How does a small helical protein grip a surface where oily side chains lie among charged and polar ones? It must cover the former without stranding the latter away from water or a partner. That is the problem posed by a helical site on the DUF86 domain-containing protein from the Parcubacteria group.

Target sequence: MKSDKVYCEYIISCIDKVGRFTSGMKREDFLASELVQSAVILQLLLIGELSKNLSSEFKKSTDLPWTQISGFRNRAIHNYYELELEFVWFAVQNDLFPIKEAVSK

Starting minibinder, 90 residues: SAEEKEEEEIKKEIAEGFMSLAGKVLKNSPMKDPEDPEVKFFVSLVRMAAKFSVEATKKNLRKLLKSGISEFRAKVVREALKEIEEAQAQ

Structure prediction before any mutation:
Amino acid sequence: MKSDKVYCEYIISCIDKVGRFTSGMKREDFLASELVQSAVILQLLLIGELSKNLSSEFKKSTDLPWTQISGFRNRAIHNYYELELEFVWFAVQNDLFPIKEAVSK
Amino acid sequence: SAEEKEEEEIKKEIAEGFMSLAGKVLKNSPMKDPEDPEVKFFVSLVRMAAKFSVEATKKNLRKLLKSGISEFRAKVVREALKEIEEAQAQ
């Protein structure tokens, strides 16, 4: 059984990978690259699943919407198989940095 | 070219990543009937993996069949494998 620290480190790794995959990209570049889209979506799905393993005590110590973070899978993949690229790009631009700050403490 | 070889390695890694997550979903989630959300999520992950490497996806599906999963889960895996094989025939 792994600790909150281990899961936080896994989440940080996922976020860092997204940063590398999207480095220097504008929105239009991201929307044109199925390879980058898929690599980023995989990391978002992992972040959501990993966050389910964080303790209630850890989650209470942050100001993050962990229920929404755990639900990334439902927001990133719409109607079975459709990618929600607008959500994915929004999450990359707005959600990942606050998550990284919280799990790095 | 070296660029094409690197891209193919990245595609294989992406497919392996999706299949690793799919395997965890299959084994660790409640699955009781074909309409369970976890069954649909598993299938979507397999389809995403197959976009990047059909062979890595099939290899991982066959590995799952040998991993001691329930008959219901085995049926889910066999249907996914059949779908991929049928898509290849077209």

All structures and binding effects here are computed predictions, and none is a measurement. Each mutant is made from, and compared with, the current lead, initially the starting design. Substitutions are always in the binder.

Q: Do glutamate 38 to glycine and phenylalanine 41 to valine together give a gain in affinity?

A: No, predicted affinity falls sharply. In the current lead, both positions in the binder's second helix engage target Arg73, Glu38 through a salt bridge and Phe41 through packing. The mutant cannot be placed reliably on the target. Losing a charge and a broad ring could each matter, but their shares cannot be separated.

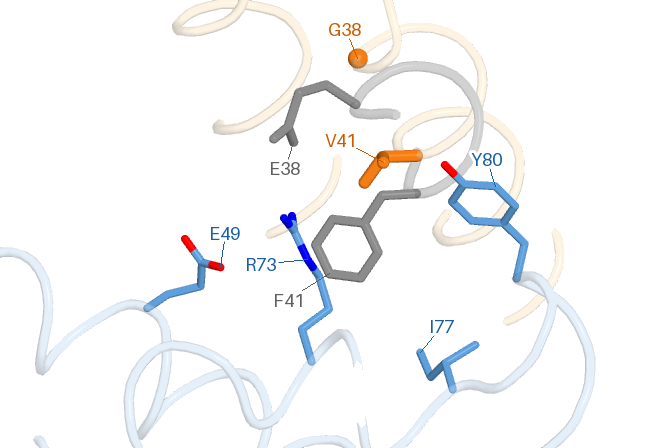
Glutamate 38 to glycine and phenylalanine 41 to valine near target Arg73 and Ile77, with old side chains gray, new ones orange and target residues blue. Dashes in these pictures mark polar contacts in a single prediction; the text counts only contacts that most of the models share.

Q: What's the likely effect of phenylalanine 18 to tyrosine with phenylalanine 52 to serine?

A: A large predicted loss in binding. Binder Phe18 rests against target Leu42, and binder Phe52 against target Leu35 and Ser38. Both replacements are more polar, and no convincing complex emerges. Poorer hydrophobic packing is plausible, though either substitution could be responsible.

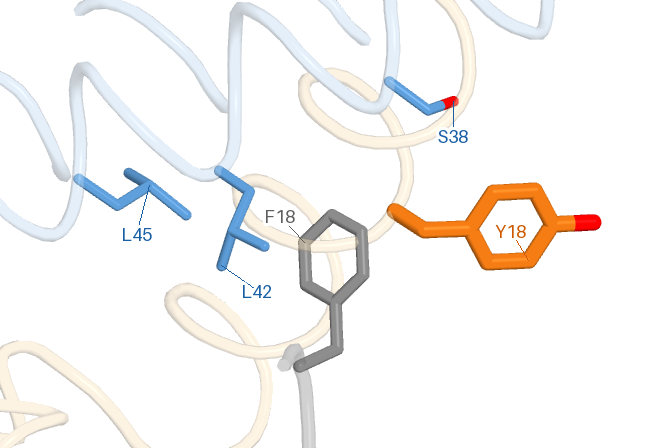
Phenylalanine 18 to tyrosine, overlaid on the current lead's pose, near target Ser38, Leu42 and Leu45.

Q: Could leucine 21 to alanine weaken the interaction with the target?

A: Yes, it is predicted to weaken it. Leu21, in the binder's first helix, meets target Leu45. Alanine's methyl group is probably too short to cover that surface, although the mutant's placement is uncertain.

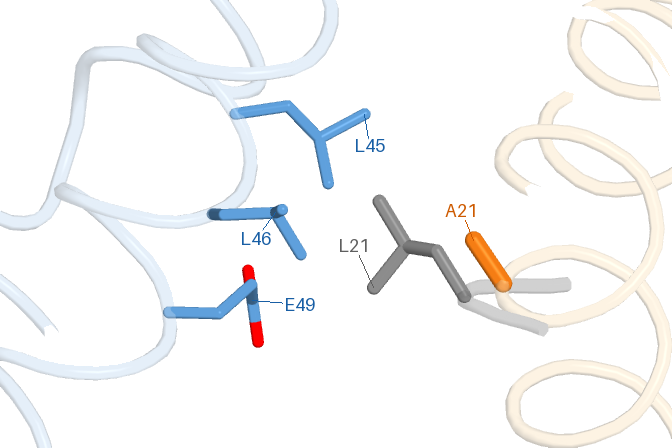
Leucine 21 to alanine beside target Leu45, Leu46 and Glu49.

Q: Is isoleucine 14 to tyrosine a gain-of-affinity substitution?

A: No, it reduces computed affinity. Ile14, also in the binder's first helix, lies against target Leu35. A long, hydroxyl-tipped ring may fit poorly there, but no trustworthy arrangement is available to confirm this.

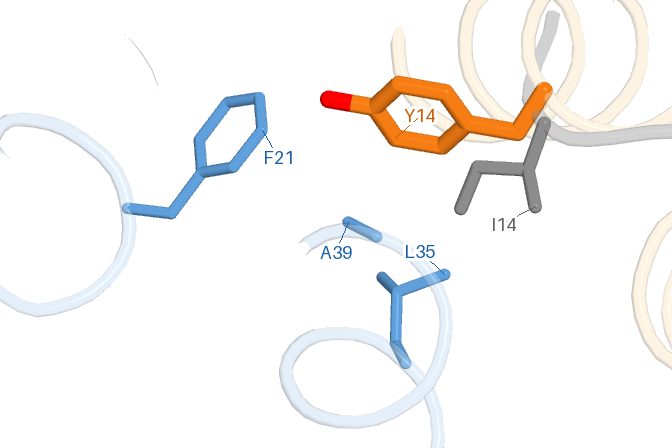
Isoleucine 14 to tyrosine near target Phe21, Leu35 and Ala39.

Q: What's the likely effect of leucine 21 to glutamate?

A: A loss in modelled binding. The side chain that touches target Leu45 becomes a carboxylate, and the binding geometry is unresolved. Since alanine also fares worse, the simplest inference is that this position needs hydrocarbon bulk.

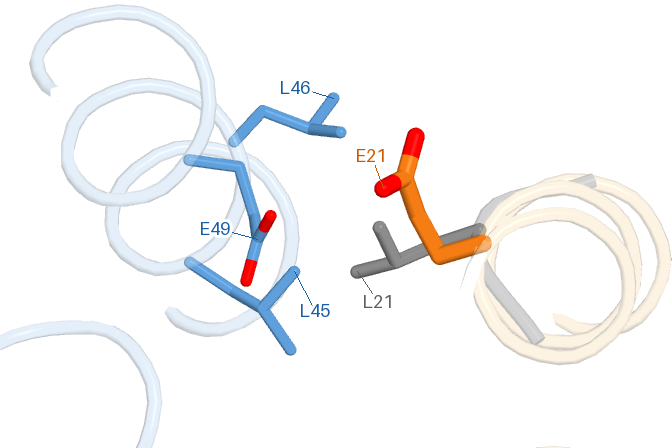
Leucine 21 to glutamate beside target Leu45, Leu46 and Glu49.

Q: Could serine 44 to valine weaken the interaction?

A: Unlikely; it is expected to strengthen it. Ser44, in the binder's second helix, only grazes target Tyr80 and Tyr81, whereas valine settles against target Ile77 and Tyr80. Its branched hydrocarbon probably buries surface that the small, polar serine leaves uncovered. This mutant becomes the current lead.

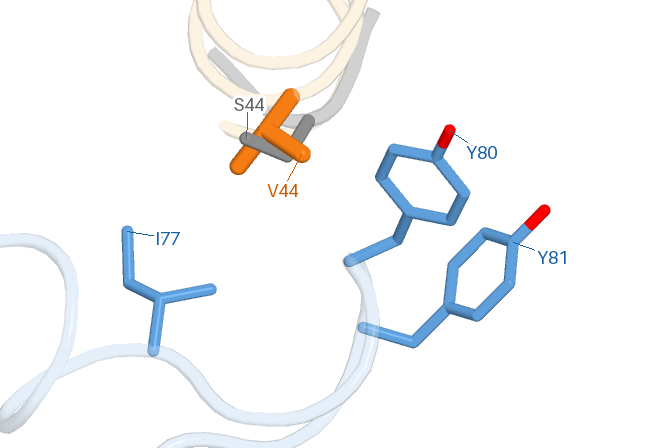
Serine 44 to valine among target Ile77, Tyr80 and Tyr81.

Q: Does arginine 47 to glutamate improve affinity?

A: No, predicted affinity drops. Binder Arg47 lies along target Tyr81 and hydrogen-bonds to it, while glutamate keeps no lasting contact with the target. The shorter acid apparently cannot replace arginine's reach and hydrogen-bond donors.

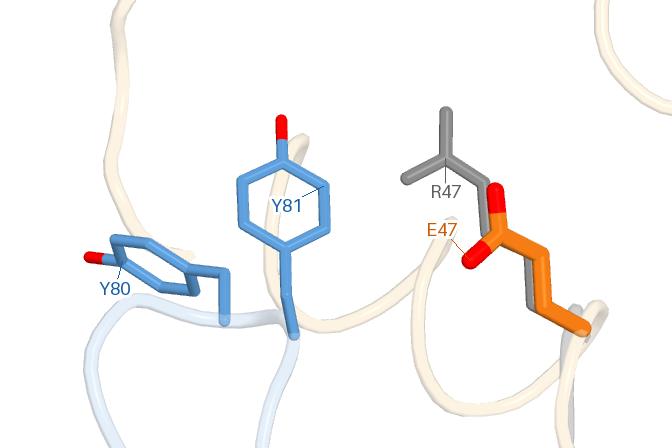
Arginine 47 to glutamate near target Tyr80 and Tyr81.

Q: What's the likely effect of isoleucine 14 to arginine with glutamate 38 to glycine?

A: A large loss in computed binding. Binder Ile14 contacts target Leu35 and Ala39, and binder Glu38 pairs with target Arg73. The mutant has no dependable docking arrangement. Bringing charge to a nonpolar patch may hurt, as may deleting the salt bridge, but neither is isolated here.

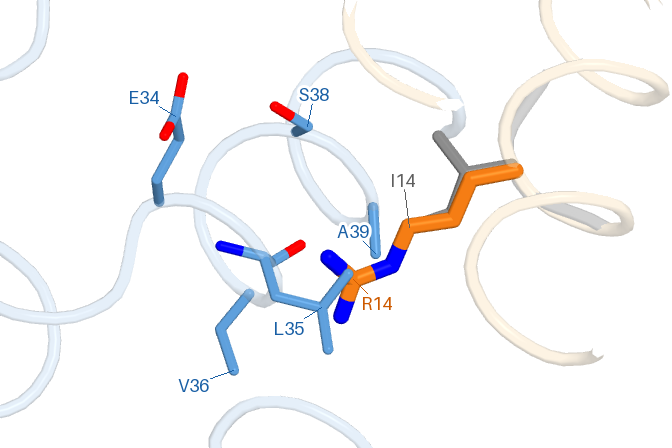
Isoleucine 14 to arginine, overlaid on the current lead's pose, near target Glu34, Leu35 and Ala39.

Q: Could isoleucine 10 to leucine weaken the interaction?

A: Unlikely; the prediction is stronger binding. Both isomers touch target Leu35 from the first helix, but contacts appear elsewhere: binder Phe18, Phe41 and Phe52 now reach target Ser38, Tyr80 and Glu34, respectively. Moving the side chain's branch point may let the whole binder seat better. Leu10 joins Val44 in the current lead.

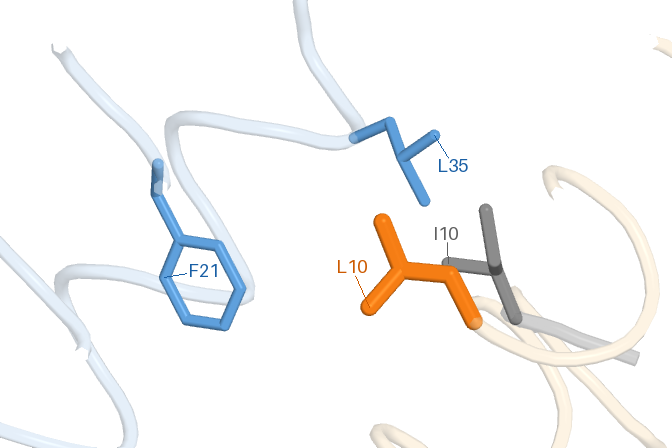
Isoleucine 10 to leucine beside target Phe21 and Leu35.

Q: Is proline 37 to leucine with methionine 48 to glutamate a gain-of-affinity pair?

A: No, it greatly reduces modelled affinity. Binder position 37 shifts from target Tyr80 to His78. Position 48 leaves target Leu83, touching Tyr80 and hydrogen-bonding to Tyr81 instead. Binder Phe41 trades target Leu45 for Ile77, and binder Phe18 and Lys40 also lose contacts. A hydrogen bond may not repay the cost of partly burying a charge, though replacing proline could also contribute.

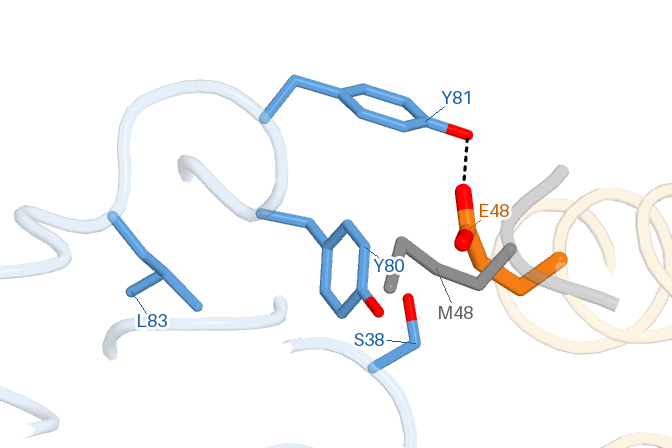
Methionine 48 to glutamate near target Tyr80, Tyr81 and Leu83.

Q: What's the likely effect of isoleucine 14 to phenylalanine?

A: A steep predicted loss in binding. The ring still meets target Leu35 and Ala39, and binder Leu21 gains target Glu49. However, binder Leu10, Phe18 and Phe41 lose target Leu35, Ser38 and Leu45, respectively. The extra bulk seems to preserve local contacts at the expense of the wider fit.

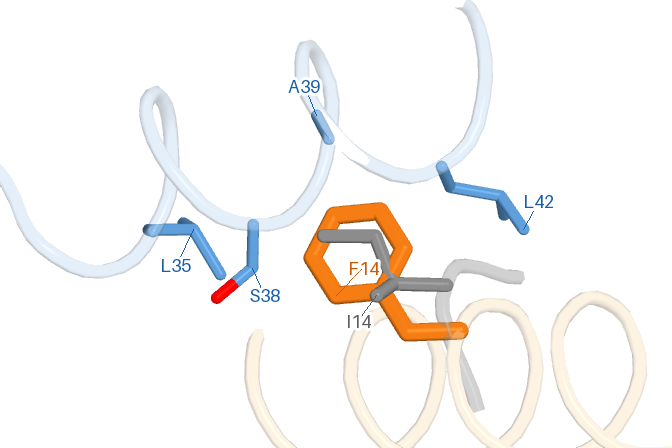
Isoleucine 14 to phenylalanine near target Leu35, Ala39 and Leu42.

Q: Could glycine 17 to alanine with phenylalanine 52 to tyrosine weaken the interaction?

A: Yes, it is expected to weaken it severely. Binder Ala17 rests on target Leu42, which glycine scarcely reaches. Binder Tyr52 stays against target Leu35 and Ser38, and hydrogen-bonds to that serine and the backbone of target Glu34. These contacts look favorable and do not explain the loss.

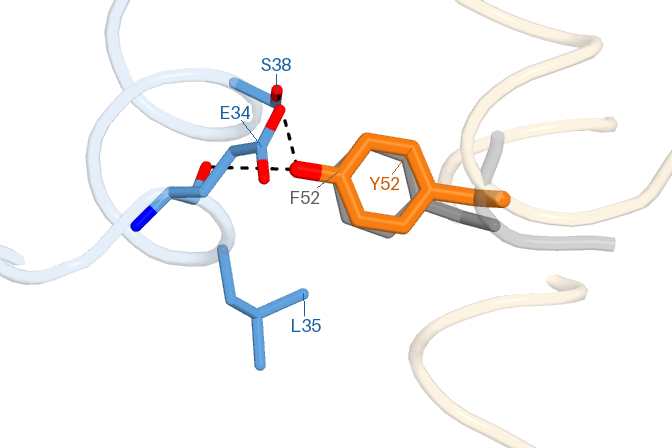
Phenylalanine 52 to tyrosine beside target Glu34, Leu35 and Ser38.

Q: Is glutamate 7 to lysine a gain-of-affinity substitution?

A: No, predicted affinity is essentially unchanged. Either side chain leans on target Leu35, presumably through its methylene groups, which would make the sign of the charge unimportant. Elsewhere, binder Leu21 gains contact while Phe41 and Phe52 lose some. The current lead keeps Glu7.

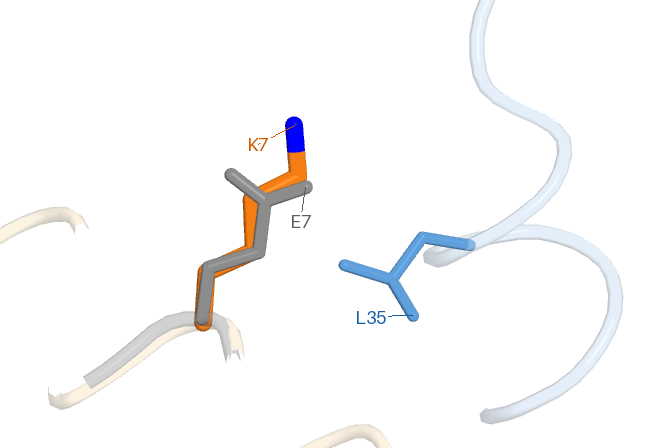
Glutamate 7 to lysine beside target Leu35.

Q: What's the likely effect of glutamate 38 to glutamine?

A: A loss in computed binding. The salt bridge to target Arg73 becomes a hydrogen bond, and a new contact between binder Val44 and target Tyr81 does not compensate. With side-chain length preserved, the result suggests that charge helps in this setting.

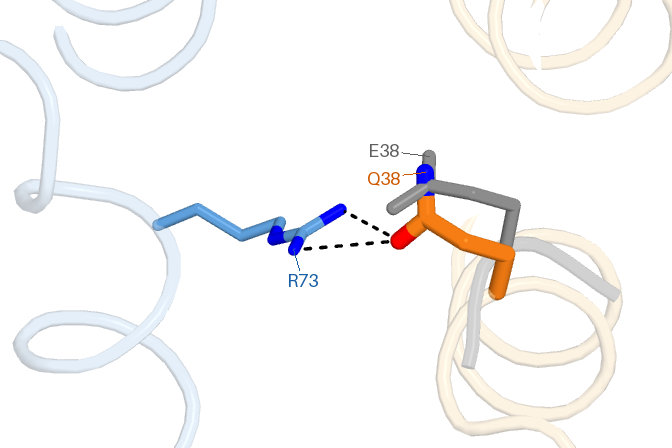
Glutamate 38 to glutamine beside target Arg73.

Q: Could isoleucine 14 to tryptophan weaken the interaction?

A: Yes, predicted binding is far weaker. Isoleucine fits against target Leu35 and Ala39, whereas the tryptophan mutant finds no well-defined placement. Taken with tyrosine and phenylalanine, this suggests too little room for an aromatic ring.

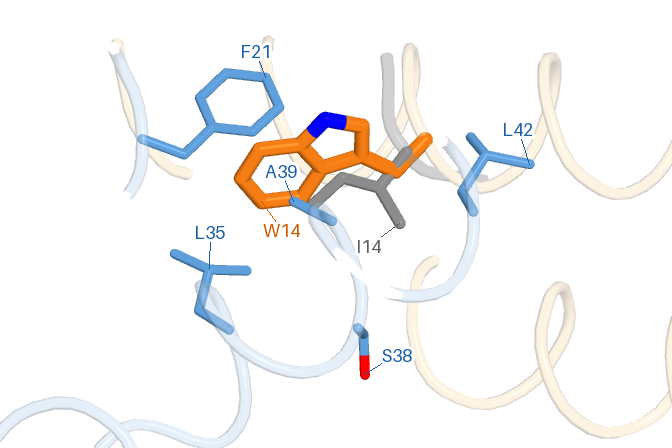
Isoleucine 14 to tryptophan near target Phe21, Leu35, Ala39 and Leu42.

Q: Does lysine 11 to leucine improve affinity?

A: No, modelled affinity falls a long way. Leucine presses against target Leu35, which lysine only brushes, and binder Leu21 gains target Glu49. Yet binder Phe18, Phe41 and Phe52 lose the contacts that arrive with Leu10. The binder may shift, but Lys7 causes some of the same losses harmlessly, so this explanation is incomplete.

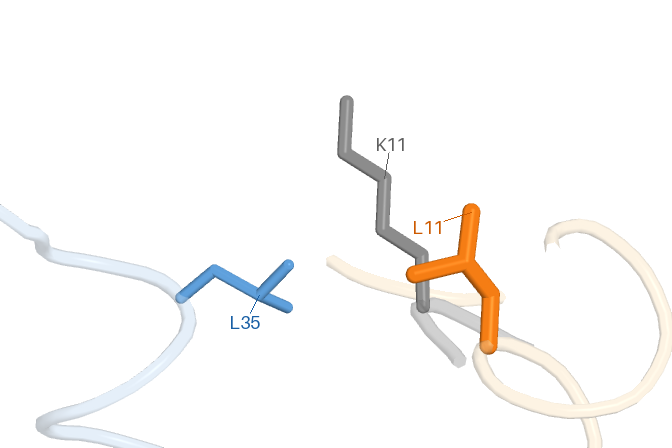
Lysine 11 to leucine beside target Leu35.

Q: What's the likely effect of glutamate 38 to asparagine with phenylalanine 52 to glutamine?

A: A predicted gain in binding. Binder Asn38 replaces the salt bridge to target Arg73 with a hydrogen bond. Binder Gln52 gives up target Leu35 but hydrogen-bonds to target Glu34 and Ser38, still nestling against the serine. Among other shifts, binder Ile14 takes over target Ser38 from binder Phe18.

An amide plausibly suits the polar patch facing position 52. Because Gln38 alone fares worse, either the shorter asparagine fits better or Gln52 outweighs a cost there; neither substitution is tested separately. Both enter the current lead.

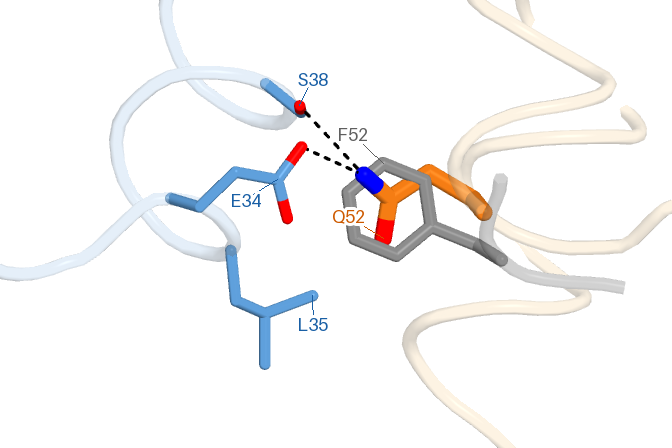
Phenylalanine 52 to glutamine beside target Glu34, Leu35 and Ser38.

This mutant is the best overall, with far better predicted binding than the start and a confidently modelled interface. It carries isoleucine 10 to leucine, glutamate 38 to asparagine, serine 44 to valine and phenylalanine 52 to glutamine.

Final sequence: SAEEKEEEELKKEIAEGFMSLAGKVLKNSPMKDPEDPNVKFFVVLVRMAAKQSVEATKKNLRKLLKSGISEFRAKVVREALKEIEEAQAQ

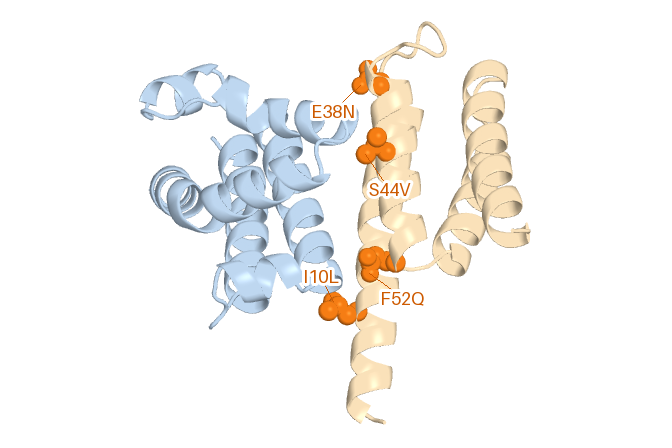
The final complex, with the target pale blue, the binder pale orange and side chains that differ from the start as orange spheres.

On the binder's first helix, the predictions favor hydrophobic side chains of well-matched size: Leu10 and Ile14 around target Leu35, Phe18 on target Leu42, and Leu21 by target Leu46 and Glu49. On the second helix, the final model places Phe41 across target Leu45, Glu49, Arg73 and Ile77, Val44 on target Ala76, and Met48 on target Ile41 and Tyr81.

Around this core, they favor polar partners: Asn38 for target Arg73 in combination with Gln52 for target Glu34 and Ser38, while binder Lys51 forms a salt bridge with that glutamate. They also favor keeping binder Lys11 over leucine and Arg47 over glutamate, although Arg47 shows no steady contact in the final model. They disfavor aromatic rings at binder position 14, alanine or glutamate at 21, and glutamine alone at 38. Against this target, an added contact is no guarantee of better predicted binding, so each side chain must be judged by the fit of the whole interface.